The target was a type I restriction modification DNA specificity domain-containing protein.

Target sequence: MKFHRQAGVFVNQELKKVTNKKIKDFISGPIVLGKGVSPKDFDENGDYFYISMANIKNWQFESEDSKLVFKEYSDKNQSKTVSKNDILIARSGEGTIGKVALVDDEDLRGIFADFTMRIRLKNYNSIFAYYYFRTEYFQYLVEVNKKGLGNNTNIFPSQIQEFPMIDISLEDQQKIVDEIKAELDKQEEINKKIQTERNEIDEIIEKAIKKRKKNK

Starting binder: SDRDRDRDRYLQDQLNEEDRSGEYYAQEYREAHGGEEAAQAYGARKAALRREARREDVEYLRRFR

Predicted structure:
């Protein structure tokens, strides 16, 4: 979907009608920029993932294609590690800028890459913020404020920290999170039913294949 | 404060970061897509974007309160 600057101005104005708070009002420290890596820093026996923009897929960190870094690299770059409830955001790339992942596994060992940023919140529900960042409202703000075109784009912490933040109580944030989770659980049950039906179809086809071989 | 301590740590980290060459990013492109001329152009643009981002990030951290 292409965004227009007038649409981004409209979104920002509409959000300001319901909140005067900004992301900077709820961060525990600066939005932290990722760390660069060299090919020599990778080690298949390492214990920390290198979390790049390419690994933020489907609104999550997908580790399957992620590389590991060697021990001394991670030892020197502890300021660039992730913790549970951190939000990572891609700051560049066509089709990737603005994409976010929530760190929801306290055992995840990762160092985020130089075209990602870490947002760490205080006095705010990180799961709620994560879903707000996934909305077209936040995504429009990224699109109209990014500098450059295509793969030559950047969005900066100084811009993101000034974006409107939804200012409702932590209790109401949690209620909304619970509603989202309930809906996702319903979708998971539907997906399981579809997979069961697909497995049944596979069994029917395999039985037909075996019958055909037997009759040959 | 904890915020000031975090800011100072991250500012020092950013000041210590080394610039990336265009060849680093060109190699990534080459492995994914092929094409030497396209890879060199992509690498140069990405290295410049990284330098700009780091410059802005240093300024952000210096002004963060």
């Amino acid at each position: 979907m292409k965004f227009h600057r007038q649409a981004g101005v409209f979104v920002n104005q509409e959000l300001k009608k319901v909140t005067n708070k900004k992301i900077k009002d709820f961060i525990s420290g600066p939005i932290v920029l990722g760390k660069g890596v060299s090919p020599k820093d990778f080690d298949e026996n390492g214990d920390y993932f290198y979390i790049s923009m390419a690994n933020i897929k489907n609104w999550q960190f997908e580790s399957e294609d992620s590389k590991l870094v060697f021990k001394e690299y991670s030892d020197k770059n502890q300021s660039k590690t992730v913790s549970k409830n951190d939000i990572l955001i891609a700051r560049s790339g066509e089709g990737t800028i603005g994409k976010v992942a929530l760190v929801d596994d306290e055992d995840l060992r990762g160092i985020f890459a130089d075209f990602t940023m870490r947002i760490r919140l205080k006095n705010y529900n990180s799961i709620f913020a994560y879903y707000y960042f996934r909305t077209e409202y936040f995504q429009y703000l990224v699109e109209v404020n990014k500098k450059g075109l295509g793969n030559n784009t950047n969005i900066f912490p100084s811009q993101i920290q000034e974006f409107p933040m939804i200012d409702i109580s932590l209790e109401d944030q949690q209620k909304i999170v619970d509603e989202i989770k309930a809906e996702l659980d319903k979708q998971e049950e539907i997906n399981k039913k579809i997979q069961t039906e697909r497995n049944e179809i596979d069994e029917i086809i395999e039985k037909a294949i075996k019958k055909r071989k037997k009759n040959k | 404060s904890d915020r000031d301590r975090d800011r100072d740590r991250y500012l020092q980290d950013q000041l210590n970061e080394e610039d990336r060459s265009g060849e680093y990013y060109a190699q990534e492109y080459r492995e994914a897509h092929g094409g030497e001329e396209a890879a060199q152009a992509y690498g140069a643009r990405k290295a410049a974007l990284r330098r700009e981002a780091r410059r802005e990030d240093v300024e952000y951290l210096r002004r963060f309160r």

All structures and binding outcomes here were computed, and none was checked by experiment.

The first candidate, R45I, was predicted to diminish binding. In the starting design, R45 on binder helix 3 lay against target N152 and hydrogen-bonded to it, which an isoleucine side chain cannot do. The binder adopted a different pose, with I45 among target F128, Y131, T135 and I180, perhaps drawn to that greasier patch. The starting design remained the reference, the best design so far and the base for the next mutations.

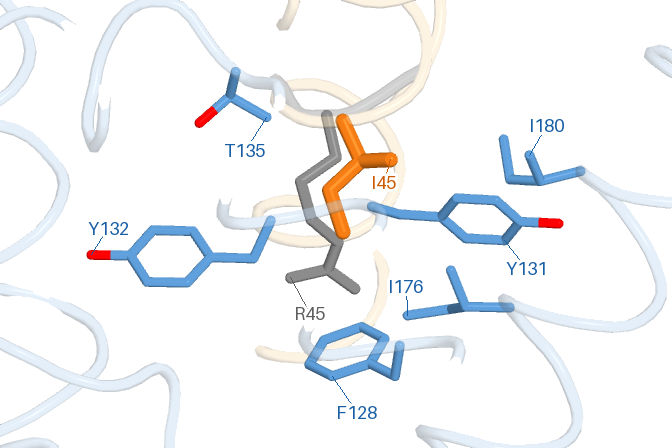
R45I near target F128, Y131, T135 and I180, with the earlier binder laid onto the new pose, the old side chain gray, the new one orange and target residues blue. These views use one predicted model apiece and draw its polar contacts as dashes; some don't hold up in repeat predictions, and the text doesn't count them.

R50I+E52W+E56Y was expected to reduce affinity sharply. On helix 3, R50 had formed a salt bridge with target D114, while both glutamates had rested on target F156. Aromatics might seem good partners for that ring, but no reliable complex emerged to show which mutation was at fault.

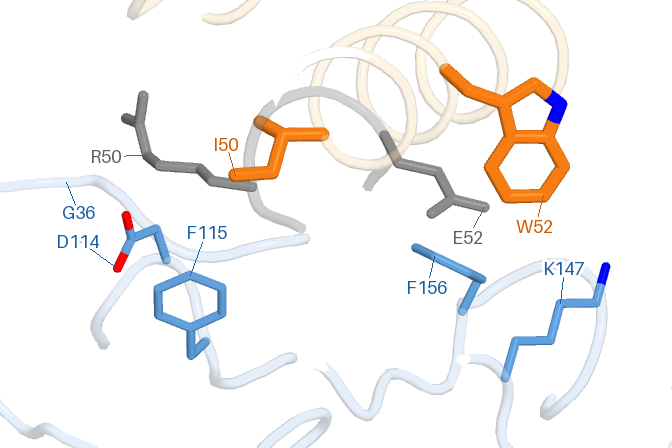
R50I and E52W with target D114, F115 and F156.

D13E was predicted to boost binding and became the reference. This helix 1 residue kept its charge and its hydrogen bond to target S79, possibly reaching it more comfortably with the extra methylene. Elsewhere, binder L49 gained packing against target N154, and binder R20 lost its bond to the backbone of target V37.

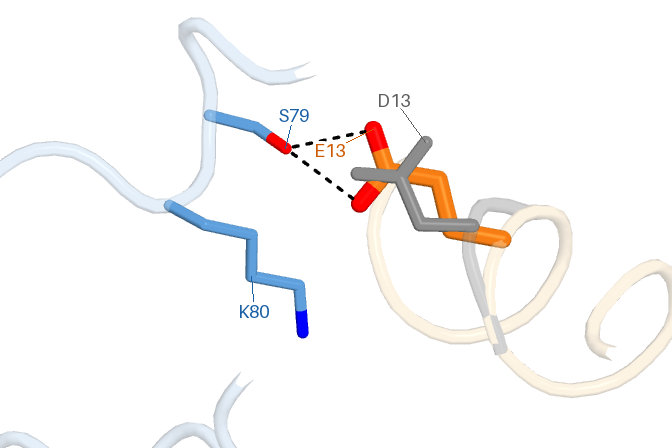
D13E beside target S79 and K80.

With E17Y+R45H+F64W, expected affinity fell steeply. In the reference, loop residue E17 made a salt bridge with target K35, R45 touched target N152, and F64, near the binder's C terminus, covered target I27, G29 and P30. The lost charge or the bulkier tryptophan could have mattered, but the pose was too uncertain to tell.

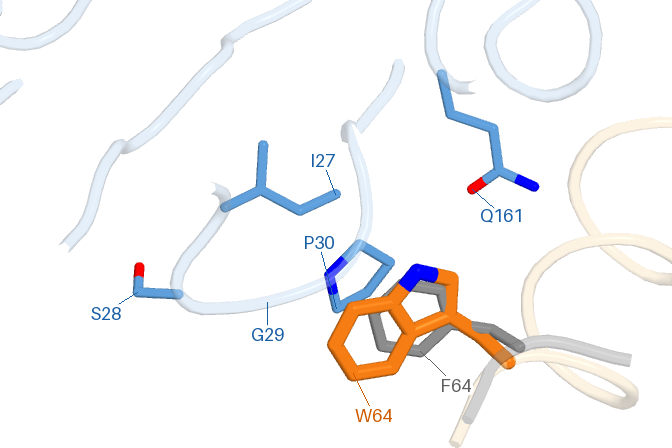
F64W near target I27, G29 and P30.

The next candidate, D6L+E31F+D57S, was expected to enhance affinity, and all three mutations were carried forward. L6 on helix 1 only grazed target S28, G29 and P30, position 31 on helix 2 had no consistent partner before or after, and S57 on helix 3 met target L33 as the aspartate had. Binder Y60 gained packing on target I31 but lost its bond to target Q161. These contacts did not clearly explain the gain, though shedding negative charge near nonpolar surface may have helped.

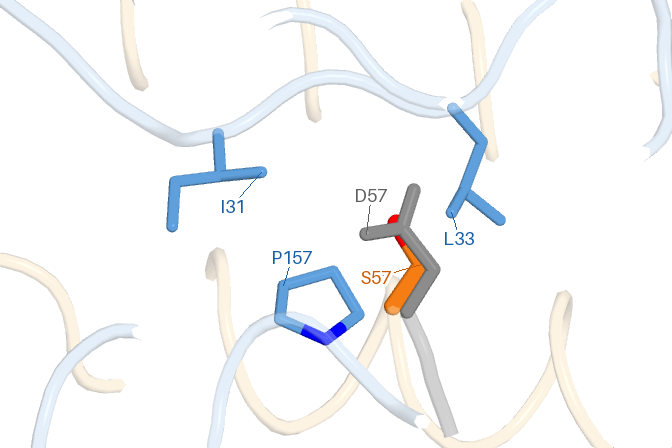
D57S with target I31, L33 and P157.

L6W+R20G+Y60R was predicted to diminish binding greatly, and the binder could not be placed with confidence. L6 and loop residue R20 had been marginal contacts, whereas Y60 on helix 3 had nestled among target P30, I31, P157, S158 and Q161, hydrogen-bonding to the I31 backbone. Trading that ring for a flexible, charged chain was the likeliest cause, although this candidate did not isolate it.

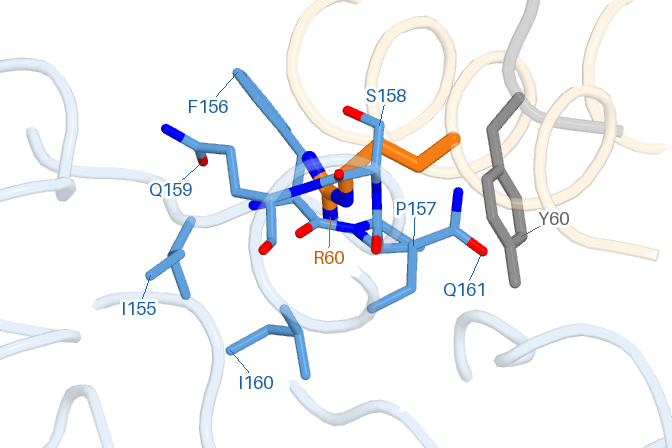
Y60R, laid onto the earlier design's pose, near target P157, S158 and Q161.

For E17M+K46I+E52Q, the prediction was diminished binding. Methionine gave up the salt bridge to target K35. On helix 3, I46 still touched target F115, and Q52 stayed against target F156 but lacked the glutamate's hydrogen bond to target N154. Binder Y25 also let go of target D114 and F115. New contacts, including binder E28 with target S38, apparently did not make up for these losses.

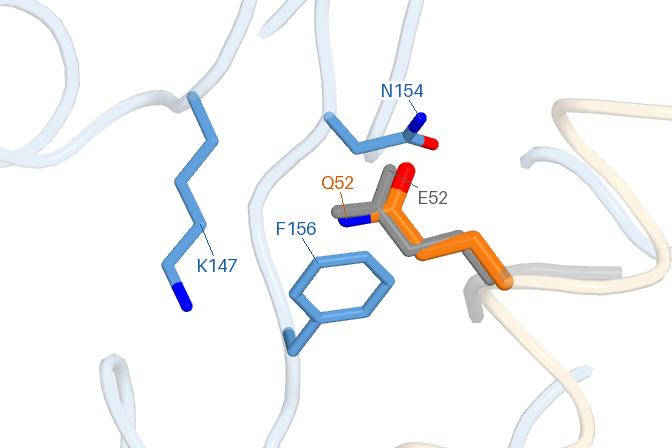
E52Q with target K147, N154 and F156.

K46L+Y60I+F64N was expected to reduce affinity severely and gave no dependable pose. Besides altering a contact with target F115, it removed both helix-end aromatics flanking target P30. Flat rings pack well against proline, and branched isoleucine and small, polar asparagine were probably poor substitutes.

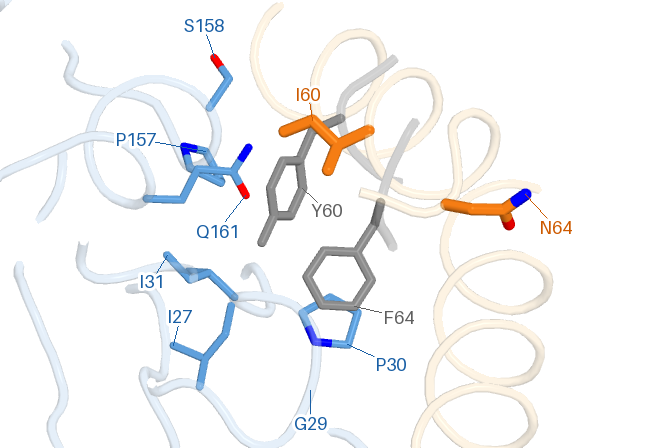
Y60I and F64N around target I27, P30, I31 and P157.

Q14Y left predicted binding about the same and was not kept. The helix 1 glutamine had only brushed target L33, while tyrosine lay against it and hydrogen-bonded to its backbone. Binder Y10 gained contacts with target S79 and K80, and binder Q27 with target P39. However, binder Y25 slipped off target F115 and binder S57 off target L33, so gains and losses may have cancelled.

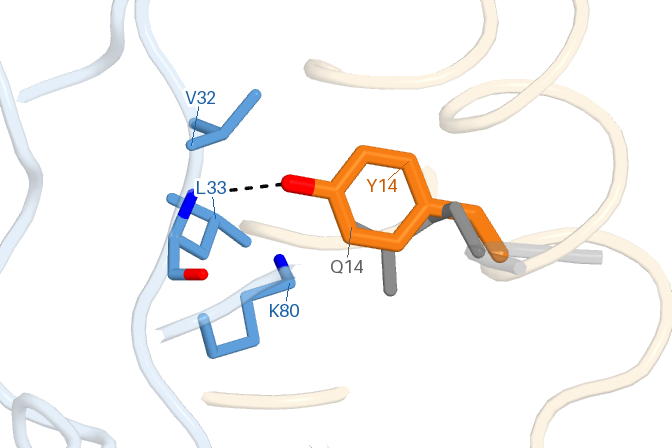
Q14Y beside target V32, L33 and K80.

Next came R54E+E56R+F64Y, which was predicted to diminish binding heavily. R54 on helix 3 had scarcely reached target L33, E56 had leaned on target F156, and F64 had covered the nonpolar stretch around target P30. The candidate reversed two charges and added a hydroxyl to that last ring. Without a trustworthy pose, their effects could not be traced.

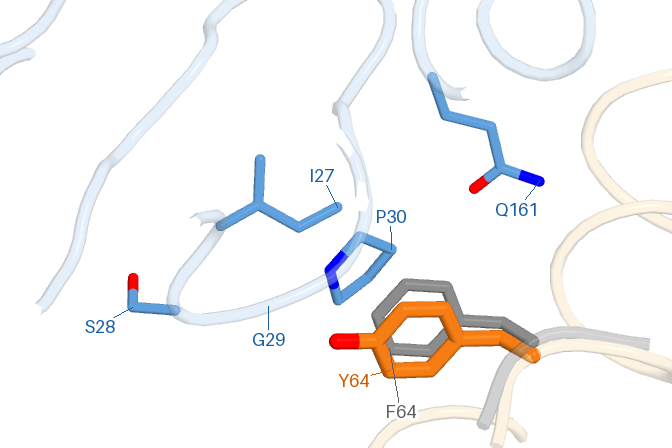
F64Y near target I27, G29, P30 and Q161.

Y60Q alone was expected to reduce affinity by a wide margin. Glutamine still touched target P157 and S158 and formed a hydrogen bond to target Q161, but it lost the packing on target P30 and I31 and the bond to the I31 backbone. Binder E52 also lost its bond to target N154. As a single mutation, this pointed directly to Y60, whose ring seemed to span the site in a way glutamine could not.

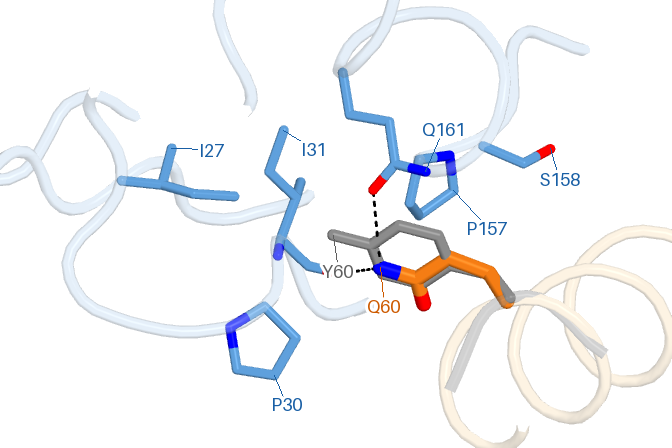
Y60Q among target P30, I31, P157, S158 and Q161.

Y10W+R50I+A53Y brought a large drop in predicted binding. W10 on helix 1 kept the packing on target P30, V32 and S79 but lacked tyrosine's hydrogen bond to target R118. I50 touched target D114 without the salt bridge, and binder Y25 lost its own bond to D114. On helix 3, Y53 extended alanine's contacts with target R91 and F156 to target S92, F115 and N154. The added bulk may have been poor compensation for the polar partners lost.

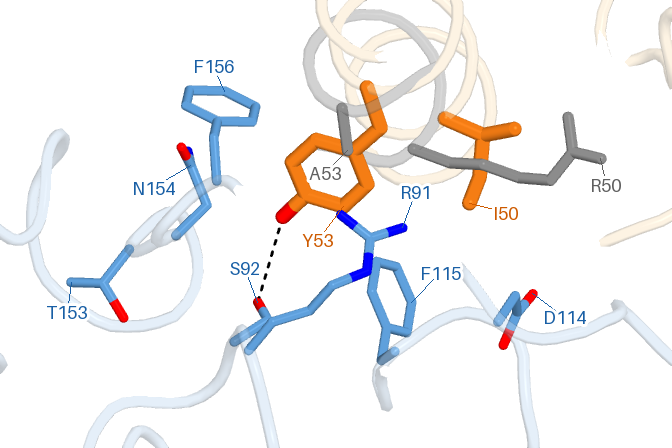
A53Y and R50I with target R91, S92, D114, F115 and F156.

The single mutation Y25H was predicted to diminish binding drastically, leaving no convincing pose. From helix 2, the tyrosine had hydrogen-bonded to target D114 and rested against target F115. Histidine is shorter and more polar, so it plausibly offered neither the same reach nor the same packing surface.

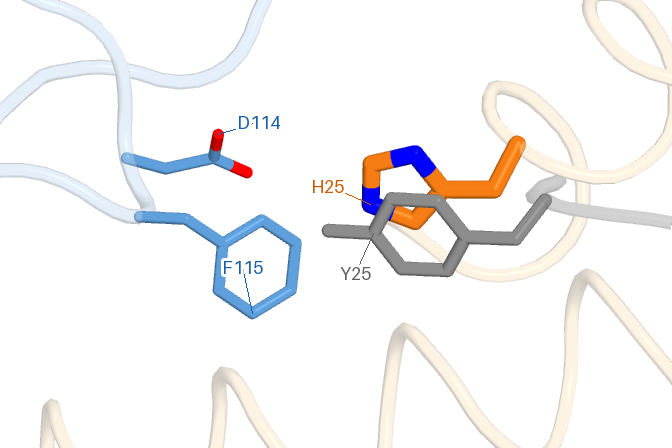
Y25H beside target D114 and F115.

R3Q+E13R+E56D was expected to reduce affinity greatly. On helix 1, R3 had bonded to the backbone of target I27 and E13 to target S79, while E56 had lain on target F156. Arginine at position 13 might have been repelled by nearby target K80, and aspartate might have fallen short of F156, but the modelled complex was too uncertain to confirm either idea.

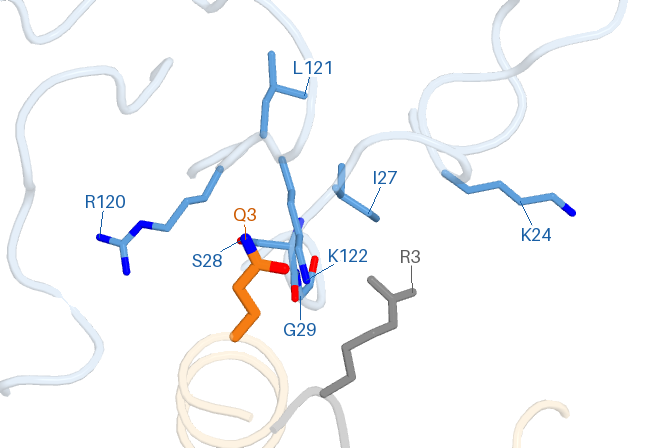
R3Q, laid onto the earlier design's pose, near target I27, S28 and G29.

With R20E+Y25F+R45A, expected affinity hardly moved, and the reference stood. E20 made a salt bridge with target K35 and a bond to the backbone of target V37, but sat near the like charge of target D114. F25 kept the packing on target F115 without the bond to D114, and A45 gave up most of arginine's contact with target N151 and N152. Set beside Y25H, this suggested that the six-membered ring mattered more than its hydroxyl, although the new E20 contacts could have masked a cost.

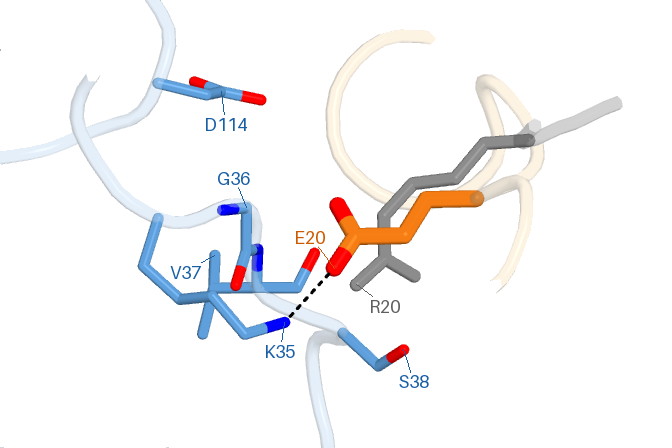
R20E with target K35, G36, V37 and D114.

E17D+A53S+F64E was predicted to diminish binding sharply. The shorter D17 lost the salt bridge to target K35, and S53 exchanged packing on target R91 and F156 for hydrogen bonds to target R91 and N154. E64 left target I27, G29 and P30 to bond with target Q161, while binder Y60 lost its packing on target I31. The new polar contacts apparently could not replace what was given up.

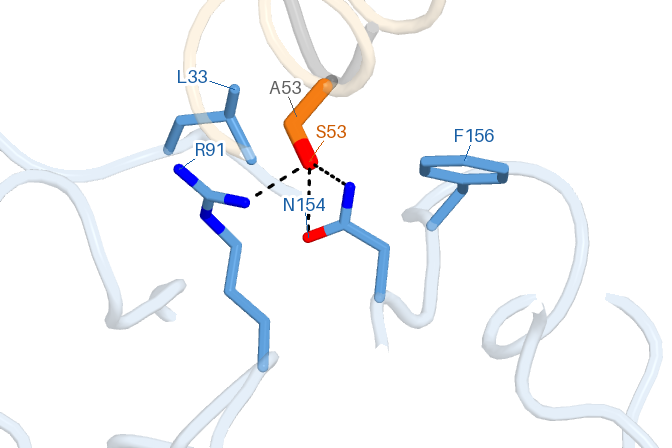
A53S among target L33, R91, N154 and F156.

Q14Y+E28Q+K46A was expected to enhance affinity and became the reference. Y14 again lay against target L33 and bonded to its backbone, this time also bonding to target K80. On helix 2, where E28 had lacked a steady partner, Q28 touched target V37 and hydrogen-bonded to its backbone, a job suited to an amide that can both donate and accept. A46 kept the contact with target F115 using a much smaller side chain. Since Q14Y alone had been neutral, the gain probably required one or both of its companions.

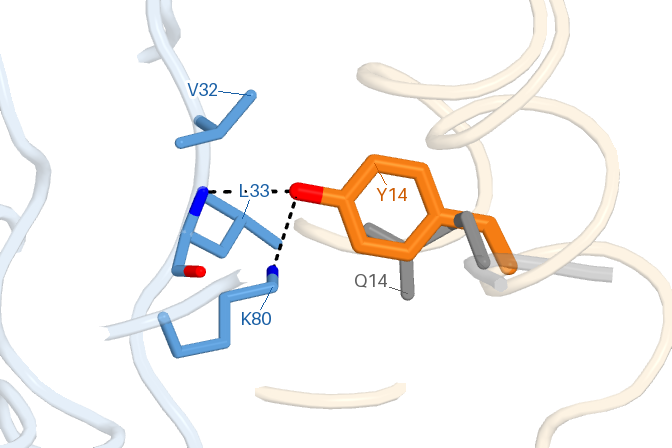
Q14Y with target V32, L33 and K80.

R50N made little difference to predicted binding and was not adopted. Arginine had formed the salt bridge with target D114 and a bond to the backbone of target G34, but it also sat close to positively charged target R91. Asparagine instead bonded to R91 and touched target F115, and binder E17 regained its salt bridge with target K35. Relief from repulsion may have helped balance the lost bonds.

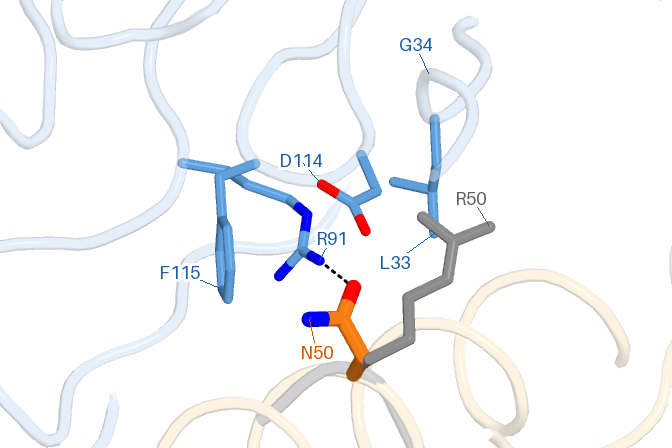
R50N with target G34, R91, D114 and F115.

The best design overall carried D6L+D13E+Q14Y+E28Q+E31F+K46A+D57S. It had a confidently modelled interface and was predicted to bind far better than the starting binder.

Final binder: SDRDRLRDRYLQEYLNEEDRSGEYYAQQYRFAHGGEEAAQAYGARAAALRREARRESVEYLRRFR

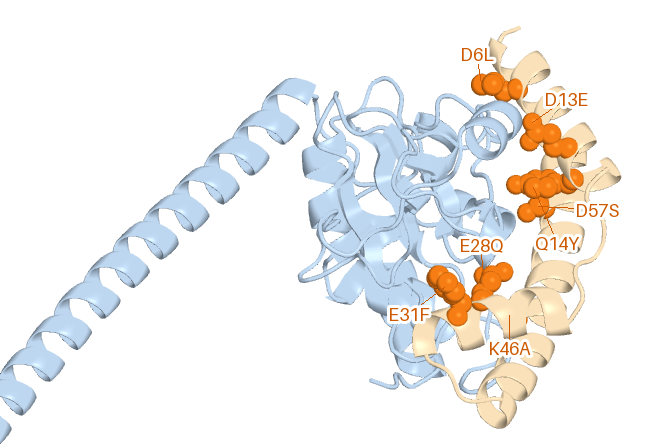
The whole final complex, with the target pale blue, the binder pale orange and side chains that differ from the start as orange spheres.

Taken together, the predictions favored aromatic rings around target P30. Binder Y60 had the clearest support, spanning target P30 and P157 while bonding to the I31 backbone. Binder F64 and Y10 lined the same region, though they were only ever changed alongside other residues. At binder position 25, near target D114 and F115, tyrosine was favored over histidine, and phenylalanine was tolerated in one combination.

Around those rings, the predictions favored glutamate at binder position 13 for target S79, and the combination of Y14, Q28 and A46 facing target L33, V37 and F115, respectively. Uncharged L6, F31 and S57 were also favored as a group, with F31 resting on target P39, F42 and K67 in the final model. Binder position 50 accepted arginine or asparagine, each with a polar partner, while E52 and E56 stayed against target F156. The changes to avoid were swapping the ring at position 60 for a polar chain, histidine at 25 and isoleucine at 45, along with combinations that replaced F64 or traded salt bridges for hydrophobic bulk.